The target is a GNAT acetyltransferase domain protein from Gammaproteobacteria. The site in question combines a helix and its adjoining loop with two further loops, one bearing proline and the other rich in aspartate.

Target sequence: MNAHYRLQTFSNSSNNETQLQSIYDLNQANTPEVGSLESMQHLKQLIDFSAYNLLVLKKDEIVGFIICMRENSAYGSENYKFFTKRLKKFLYVDRVAIDEQHRRAGLGQAIYEDISSQASNENLPVALEVNTQPVNQPSLNFHEKMGFDQVGIRDFDDHSVAYFIK

The starting binder, an 82-residue miniprotein: GAQASSDDDSSSSSGGSSTPARRRKLRAYRAVFYEFRRAAKRPGQARRIRRLARRLRRMAAALKMRSRFFRGYINYVLRRLQ

This is the structural model for those sequences.
Amino acid sequence: MNAHYRLQTFSNSSNNETQLQSIYDLNQANTPEVGSLESMQHLKQLIDFSAYNLLVLKKDEIVGFIICMRENSAYGSENYKFFTKRLKKFLYVDRVAIDEQHRRAGLGQAIYEDISSQASNENLPVALEVNTQPVNQPSLNFHEKMGFDQVGIRDFDDHSVAYFIK
Amino acid sequence: GAQASSDDDSSSSSGGSSTPARRRKLRAYRAVFYEFRRAAKRPGQARRIRRLARRLRRMAAALKMRSRFFRGYINYVLRRLQ
Repeated sequence: MNAHYRLQTFSNSSNNETQLQSIYDLNQANTPEVGSLESMQHLKQLIDFSAYNLLVLKKDEIVGFIICMRENSAYGSENYKFFTKRLKKFLYVDRVAIDEQHRRAGLGQAIYEDISSQASNENLPVALEVNTQPVNQPSLNFHEKMGFDQVGIRDFDDHSVAYFIK
Repeated sequence: GAQASSDDDSSSSSGGSSTPARRRKLRAYRAVFYEFRRAAKRPGQARRIRRLARRLRRMAAALKMRSRFFRGYINYVLRRLQ
């Protein structure tokens, strides 16, 4: 990641309303690849379930983020539950979004190197899903490059996912 | 985006396998959705965005879509046109 960008942890106690709005807008701009949020309240609840979150900053501008959960969260996602049923401990990537104008700057790799370091401190697998229908081919290619292995699939009414662990 | 997608927070498991006819209709829906998203990224597209949203609503009703997978973005874009 080049010197113009930095990673910063965040939580509901560290954010202001302007930062939350920026995260929300970035989330919604990346739908449907990133799951939609109903409201700012939904975003705050999501962050309450989380255990490790990063902003990607260019100066004061939020250009990306990641939200991660640990095992035994009350998070109700069916995709999260896939891993709860199969793993005793894990770091679950709930979502990662990067501003379209800042892609190809190595930000995804830098984020995943950081969360992999966090996971390694406790010998945790990193777990996530990627859409396969409609296909999110850039994300599938990225996670393959980062060394993730596919461990399952699931078909929902209007979309499908593949599950990955590293 | 290019990153992991994580969400089915309002979805239940699908109750059965999709028929070929349903899969064709879903492909058609997705094509219109991505046209909608392209229009939403350009200035001055409000009329086209509203037209595509109405079409997506009718197609979703015909498909009996329950998931929020696509609808969240559509609603977000429409609110910003206000």

Nothing here is measured in a laboratory: the structures are computed, and each outcome is a prediction drawn from the modelled interface.

Is the p.Phe69Leu variant predicted to bind the target more weakly than the starting design, or more strongly? More strongly, by prediction. In a binder loop, Phe69 packs against the target's Pro32, Asn131, Pro134 and His159. Leucine keeps both prolines, and its backbone hydrogen-bonds to target Ser36. The backbones of binder Arg68 and Gly72 also reach Ser36, and Gly72 bonds to target Gln28, although binder Ser5 loses a bond to target Glu33. The smaller hydrophobic side chain may let the main chain settle closer. This mutation is carried forward.

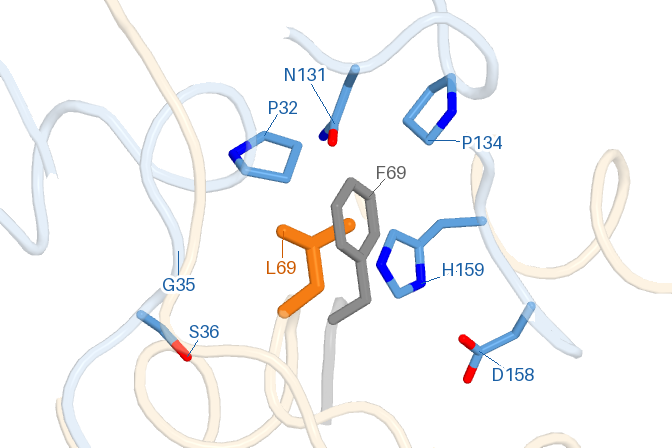
Binder p.Phe69Leu near target Pro32, Ser36 and Pro134, with the old side chain gray, the new one orange and target residues blue. In every panel, a dashed line is a polar contact in that particular model; the text counts only contacts that most of the models share.

Would dropping p.Lys64Phe from the panel mean missing a better binder? No, predicted binding falls steeply. Binder Lys64, in a loop, only grazes target Asp157, yet with phenylalanine no reliable complex emerges. An oily ring may suit these acidic surroundings poorly, but so faint a contact does not explain the loss.

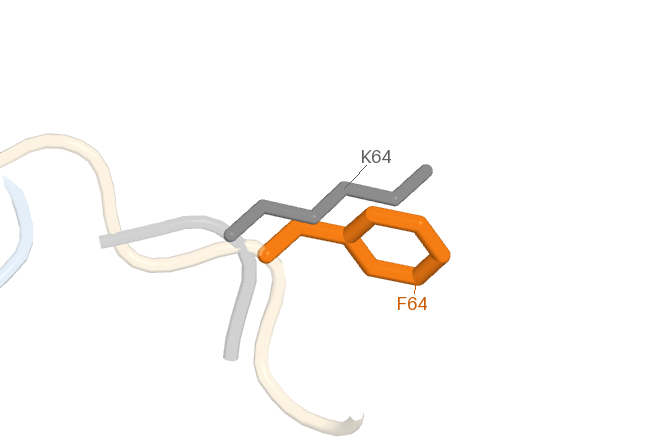
Binder p.Lys64Phe, with no target residue near enough to draw.

Does p.Tyr76His strengthen or weaken the modelled complex? It weakens it greatly, leaving the binder's placement uncertain. Tyr76, on the binder's third helix, lies against target Tyr24, Asp25 and Gln28 and hydrogen-bonds to Asp25. Histidine's shorter ring probably cannot supply both that coverage and that reach.

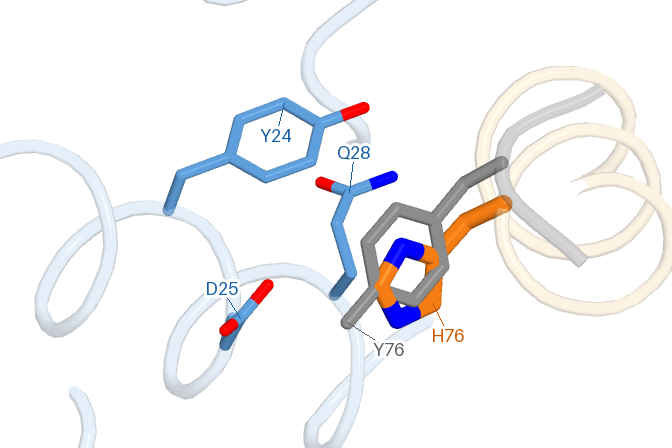
Binder p.Tyr76His beside target Tyr24, Asp25 and Gln28.

Is the p.Phe33Gln variant expected to bind less or more avidly than the best design so far? Far less avidly in the model, with no convincing bound arrangement. Phe33, on the binder's first helix, rests on target Thr31 and Pro32. Aromatic rings pack well against proline, and a flexible, polar glutamine is likely a poor substitute.

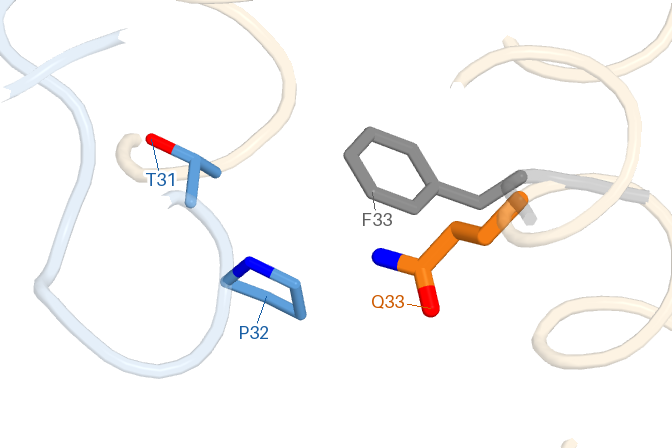
Binder p.Phe33Gln, overlaid on the earlier pose, beside target Thr31 and Pro32.

Does p.Lys41Arg weaken or strengthen predicted binding? It strengthens it. Lys41, on the binder's first helix, hardly reaches target Glu100, whereas arginine hydrogen-bonds to the backbone of target Ala29. Binder Ser5 also gains a bond to target Asn131, and Ser6 packs against target Arg95. Both side chains are positive, so arginine's reach and extra hydrogen-bond donors are the likelier advantage. The mutation stays.

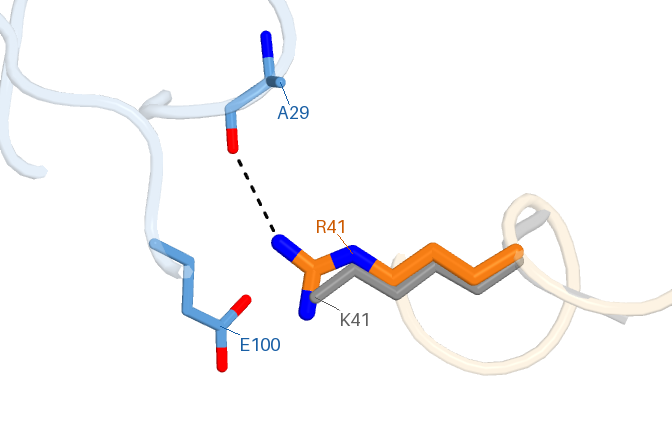
Binder p.Lys41Arg with target Ala29 and Glu100.

Gain, loss or no change from p.Arg80Ala? A large predicted loss, and no dependable pose. Arg80, on the binder's third helix, forms a salt bridge with target Asp25. Alanine has neither the charge nor the length for this, which suggests that the pairing helps anchor the helix.

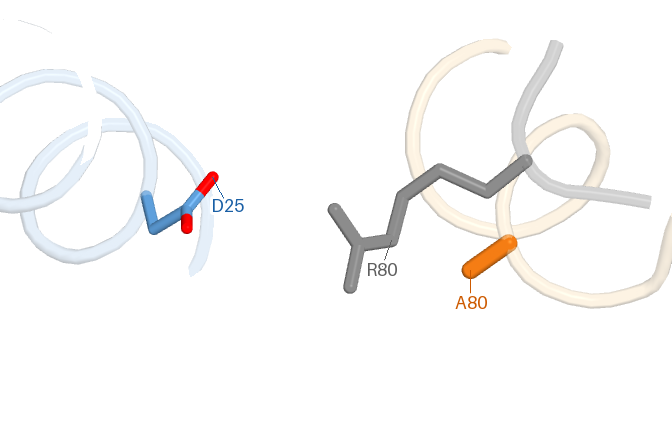
Binder p.Arg80Ala opposite target Asp25.

Is the p.Phe70Ser variant predicted to bind more weakly than the best design so far, or more strongly? More weakly, according to the model. Phe70, on the binder's third helix, packs against target Pro32. Serine instead touches and hydrogen-bonds to target Asp158, and the binder shifts. Its Leu26 moves from Asp158 to Asp157, Tyr29 and Arg30 find new contacts on that target loop, and Ser5 and Ser6 lose their recent gains. The new contacts apparently cannot repay the loss of a ring on proline.

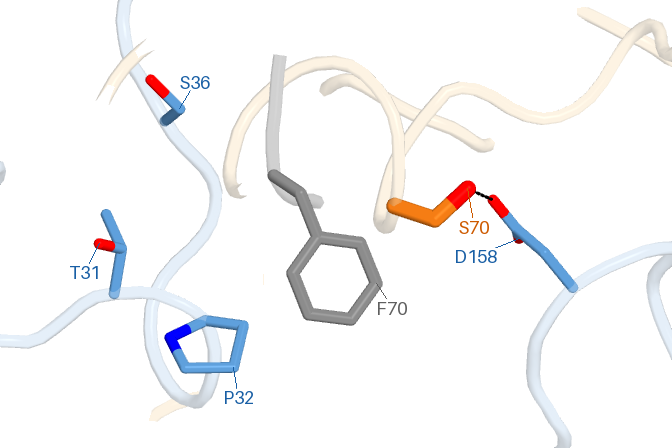
Binder p.Phe70Ser among target Thr31, Pro32, Ser36 and Asp158.

Would leaving out p.Arg22His mean overlooking a better binder? No, computed binding declines sharply. Arg22, on the binder's first helix, makes a salt bridge with target Asp158. Histidine bonds to the backbone of target Asp157 instead, while binder Ser67 picks up Asp158. A shorter, mostly neutral side chain plausibly complements this acidic loop less well.

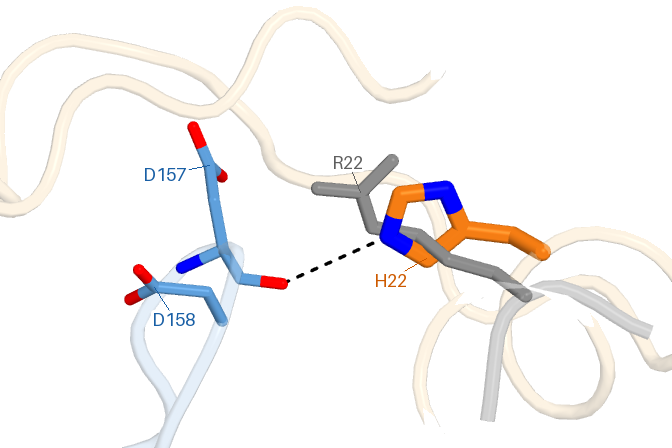
Binder p.Arg22His near target Asp157 and Asp158.

Does p.Ser12Val strengthen or weaken the predicted complex? It weakens it severely, and the binder finds no clear position. Ser12, in the binder's long opening loop, merely brushes target Phe156 and Asp157. Branched valine might restrict the loop, but the contacts leave the result unexplained.

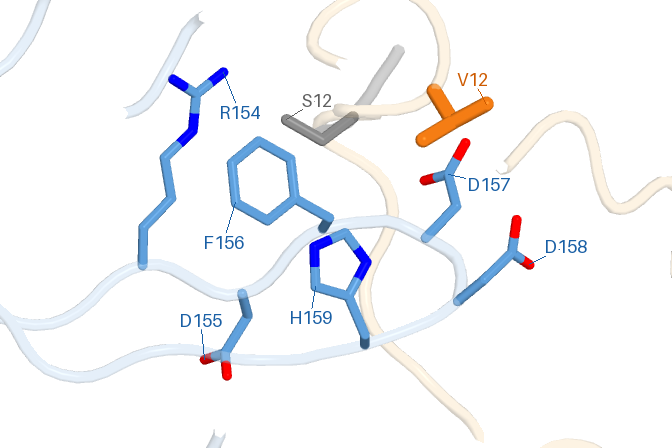
Binder p.Ser12Val, overlaid on the earlier pose, by the target stretch from Arg154 to His159.

Should we expect the p.Phe33Gly variant to bind less or more avidly than the best design so far? Much less avidly in the model, again without a trustworthy pose. Glycine removes the ring that covers target Thr31 and Pro32, and may also loosen the binder's helix. Together with the glutamine trial, this points to a need for hydrophobic bulk here.

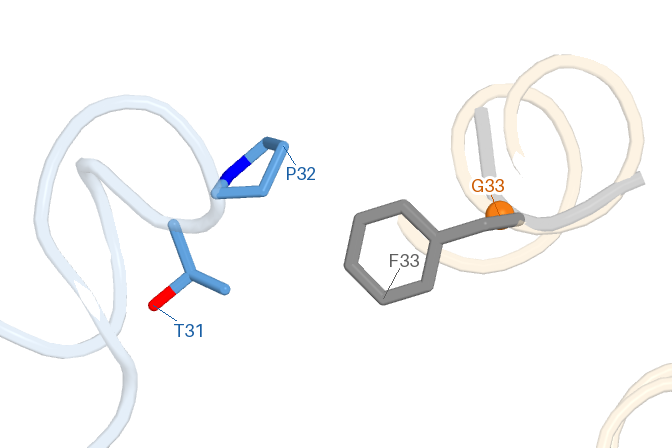
Binder p.Phe33Gly, overlaid on the earlier pose, next to target Thr31 and Pro32.

Does p.Arg30Tyr weaken or strengthen modelled binding? It strengthens it. Arg30, on the binder's first helix, packs against target Pro134 and hydrogen-bonds to the backbone of target Asp158. Tyrosine preserves both contacts and adds packing on target Gln133, while binder Tyr34 and Phe70 now meet Pro134 too. Its ring seems to complete an aromatic cluster around the proline, with the hydroxyl available for the bond. This mutation is retained.

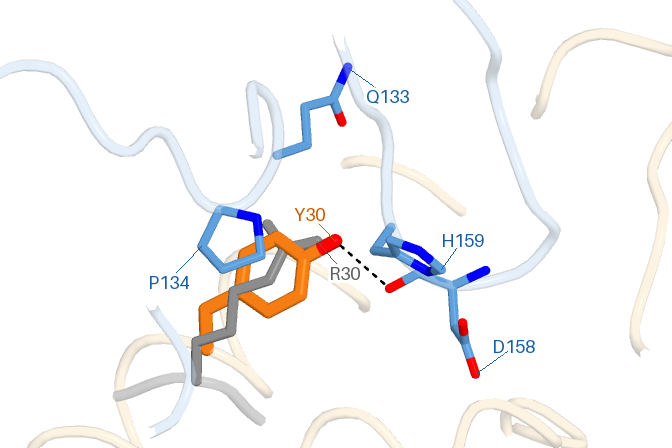
Binder p.Arg30Tyr among target Gln133, Pro134, Asp158 and His159.

Gain, loss or no change from p.Ser6Asp? Essentially no change is predicted. At this point, Ser6 in the binder's opening loop makes a backbone-to-backbone hydrogen bond with target Glu33. Aspartate instead touches and bonds to target His159. A flexible segment may simply be trading comparable contacts, and serine stays.

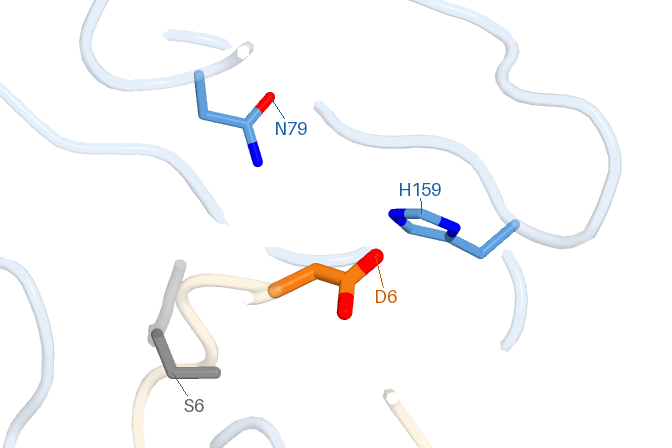
Binder p.Ser6Asp near target Asn79 and His159, with the earlier binder overlaid on the new pose.

Is the p.Arg66Asn variant expected to bind more weakly than the best design so far, or more strongly? More strongly, the prediction says. The backbone of binder loop residue Arg66 bonds to target Asp158, while that of asparagine bonds to Asp157. Binder Met65 now packs against Asp157, and the backbones of Arg68 and Leu69 bond to Asp158 as Ser67 lets go. Asparagine readily adopts turn conformations, so the benefit may come from loop shape. It is carried forward.

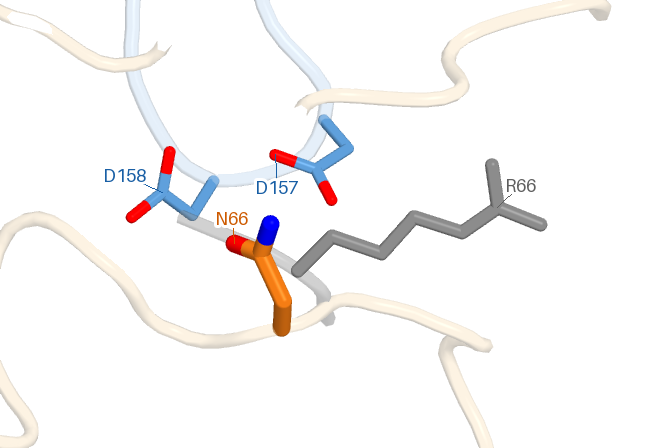
Binder p.Arg66Asn beside target Asp157 and Asp158.

Would setting p.Arg68Lys aside cost us a better binder? No, expected binding is about the same. Arg68, in the same binder loop, bonds to target Asp158 through its backbone. Lysine keeps that bond and adds a backbone bond to target Ser36. With the main chain making these contacts, either positive side chain seems to serve, and arginine remains.

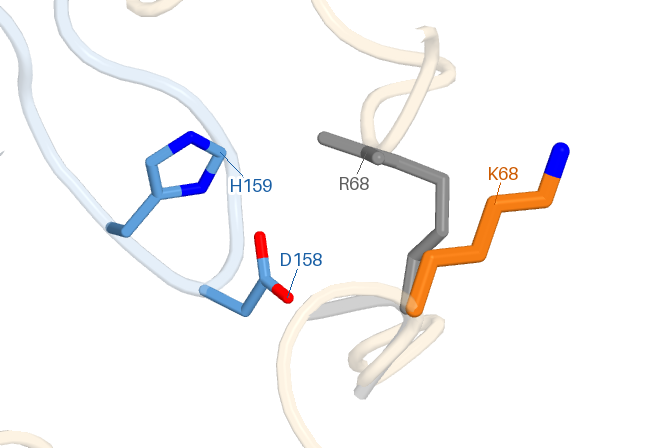
Binder p.Arg68Lys near target Asp158 and His159.

Does p.Asn75Glu strengthen or weaken the computed complex? It does neither appreciably. Asn75, on the binder's third helix, scarcely meets target Glu38, and glutamate makes no lasting contact. The position probably contributes little, and the mutation is not kept.

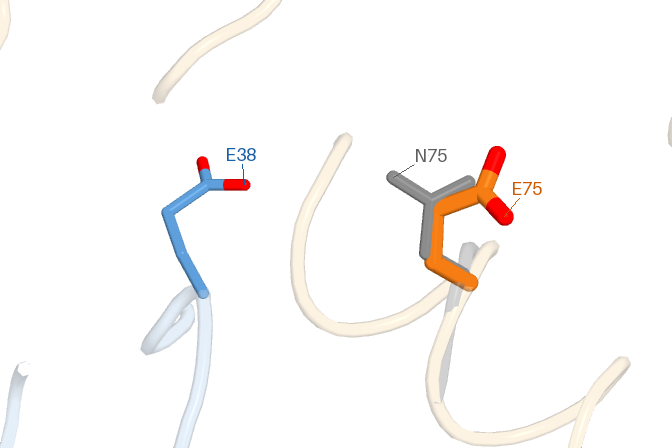
Binder p.Asn75Glu near target Glu38.

The best design overall combines p.Phe69Leu, p.Lys41Arg, p.Arg30Tyr and p.Arg66Asn. It has a confidently modelled interface and is predicted to bind far better than the starting design.

Final sequence: GAQASSDDDSSSSSGGSSTPARRRKLRAYYAVFYEFRRAARRPGQARRIRRLARRLRRMAAALKMNSRLFRGYINYVLRRLQ

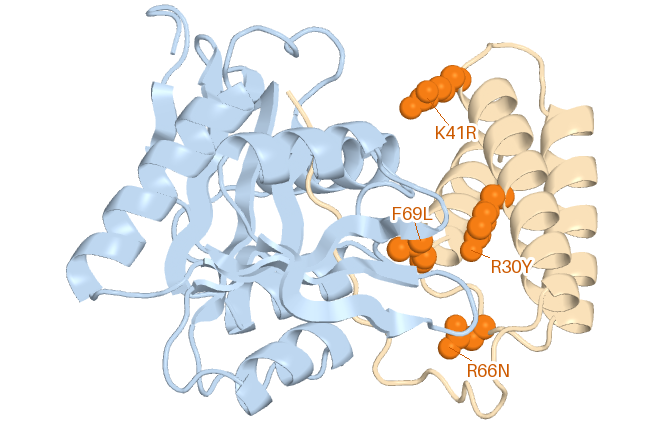
The final complex, with the target pale blue, the binder pale orange and side chains that differ from the start shown as orange spheres.

What, then, does this target want? The predictions favor aromatic packing around its Pro32 and Pro134, supplied by binder Tyr30, Phe33, Tyr34 and Phe70. Along the target's helix, they favor binder Tyr76 and Arg80 at Asp25, and binder Arg41 reaching the backbone of Ala29. They also favor a binder loop whose main chain bonds to target Ser36, Asp157 and Asp158, helped by leucine at 69 and asparagine at 66. Arginine is preferred to histidine at binder position 22, although in the final model it bonds to the Asp157 backbone rather than forming a salt bridge.

The predictions argue against small or polar replacements for Phe33 and Phe70, and against shortening Tyr76 or Arg80. Binder positions 6, 68 and 75 tolerate the mutations tried, but sparse contact is no guarantee of freedom: valine at 12 and phenylalanine at 64 are both strongly disfavored.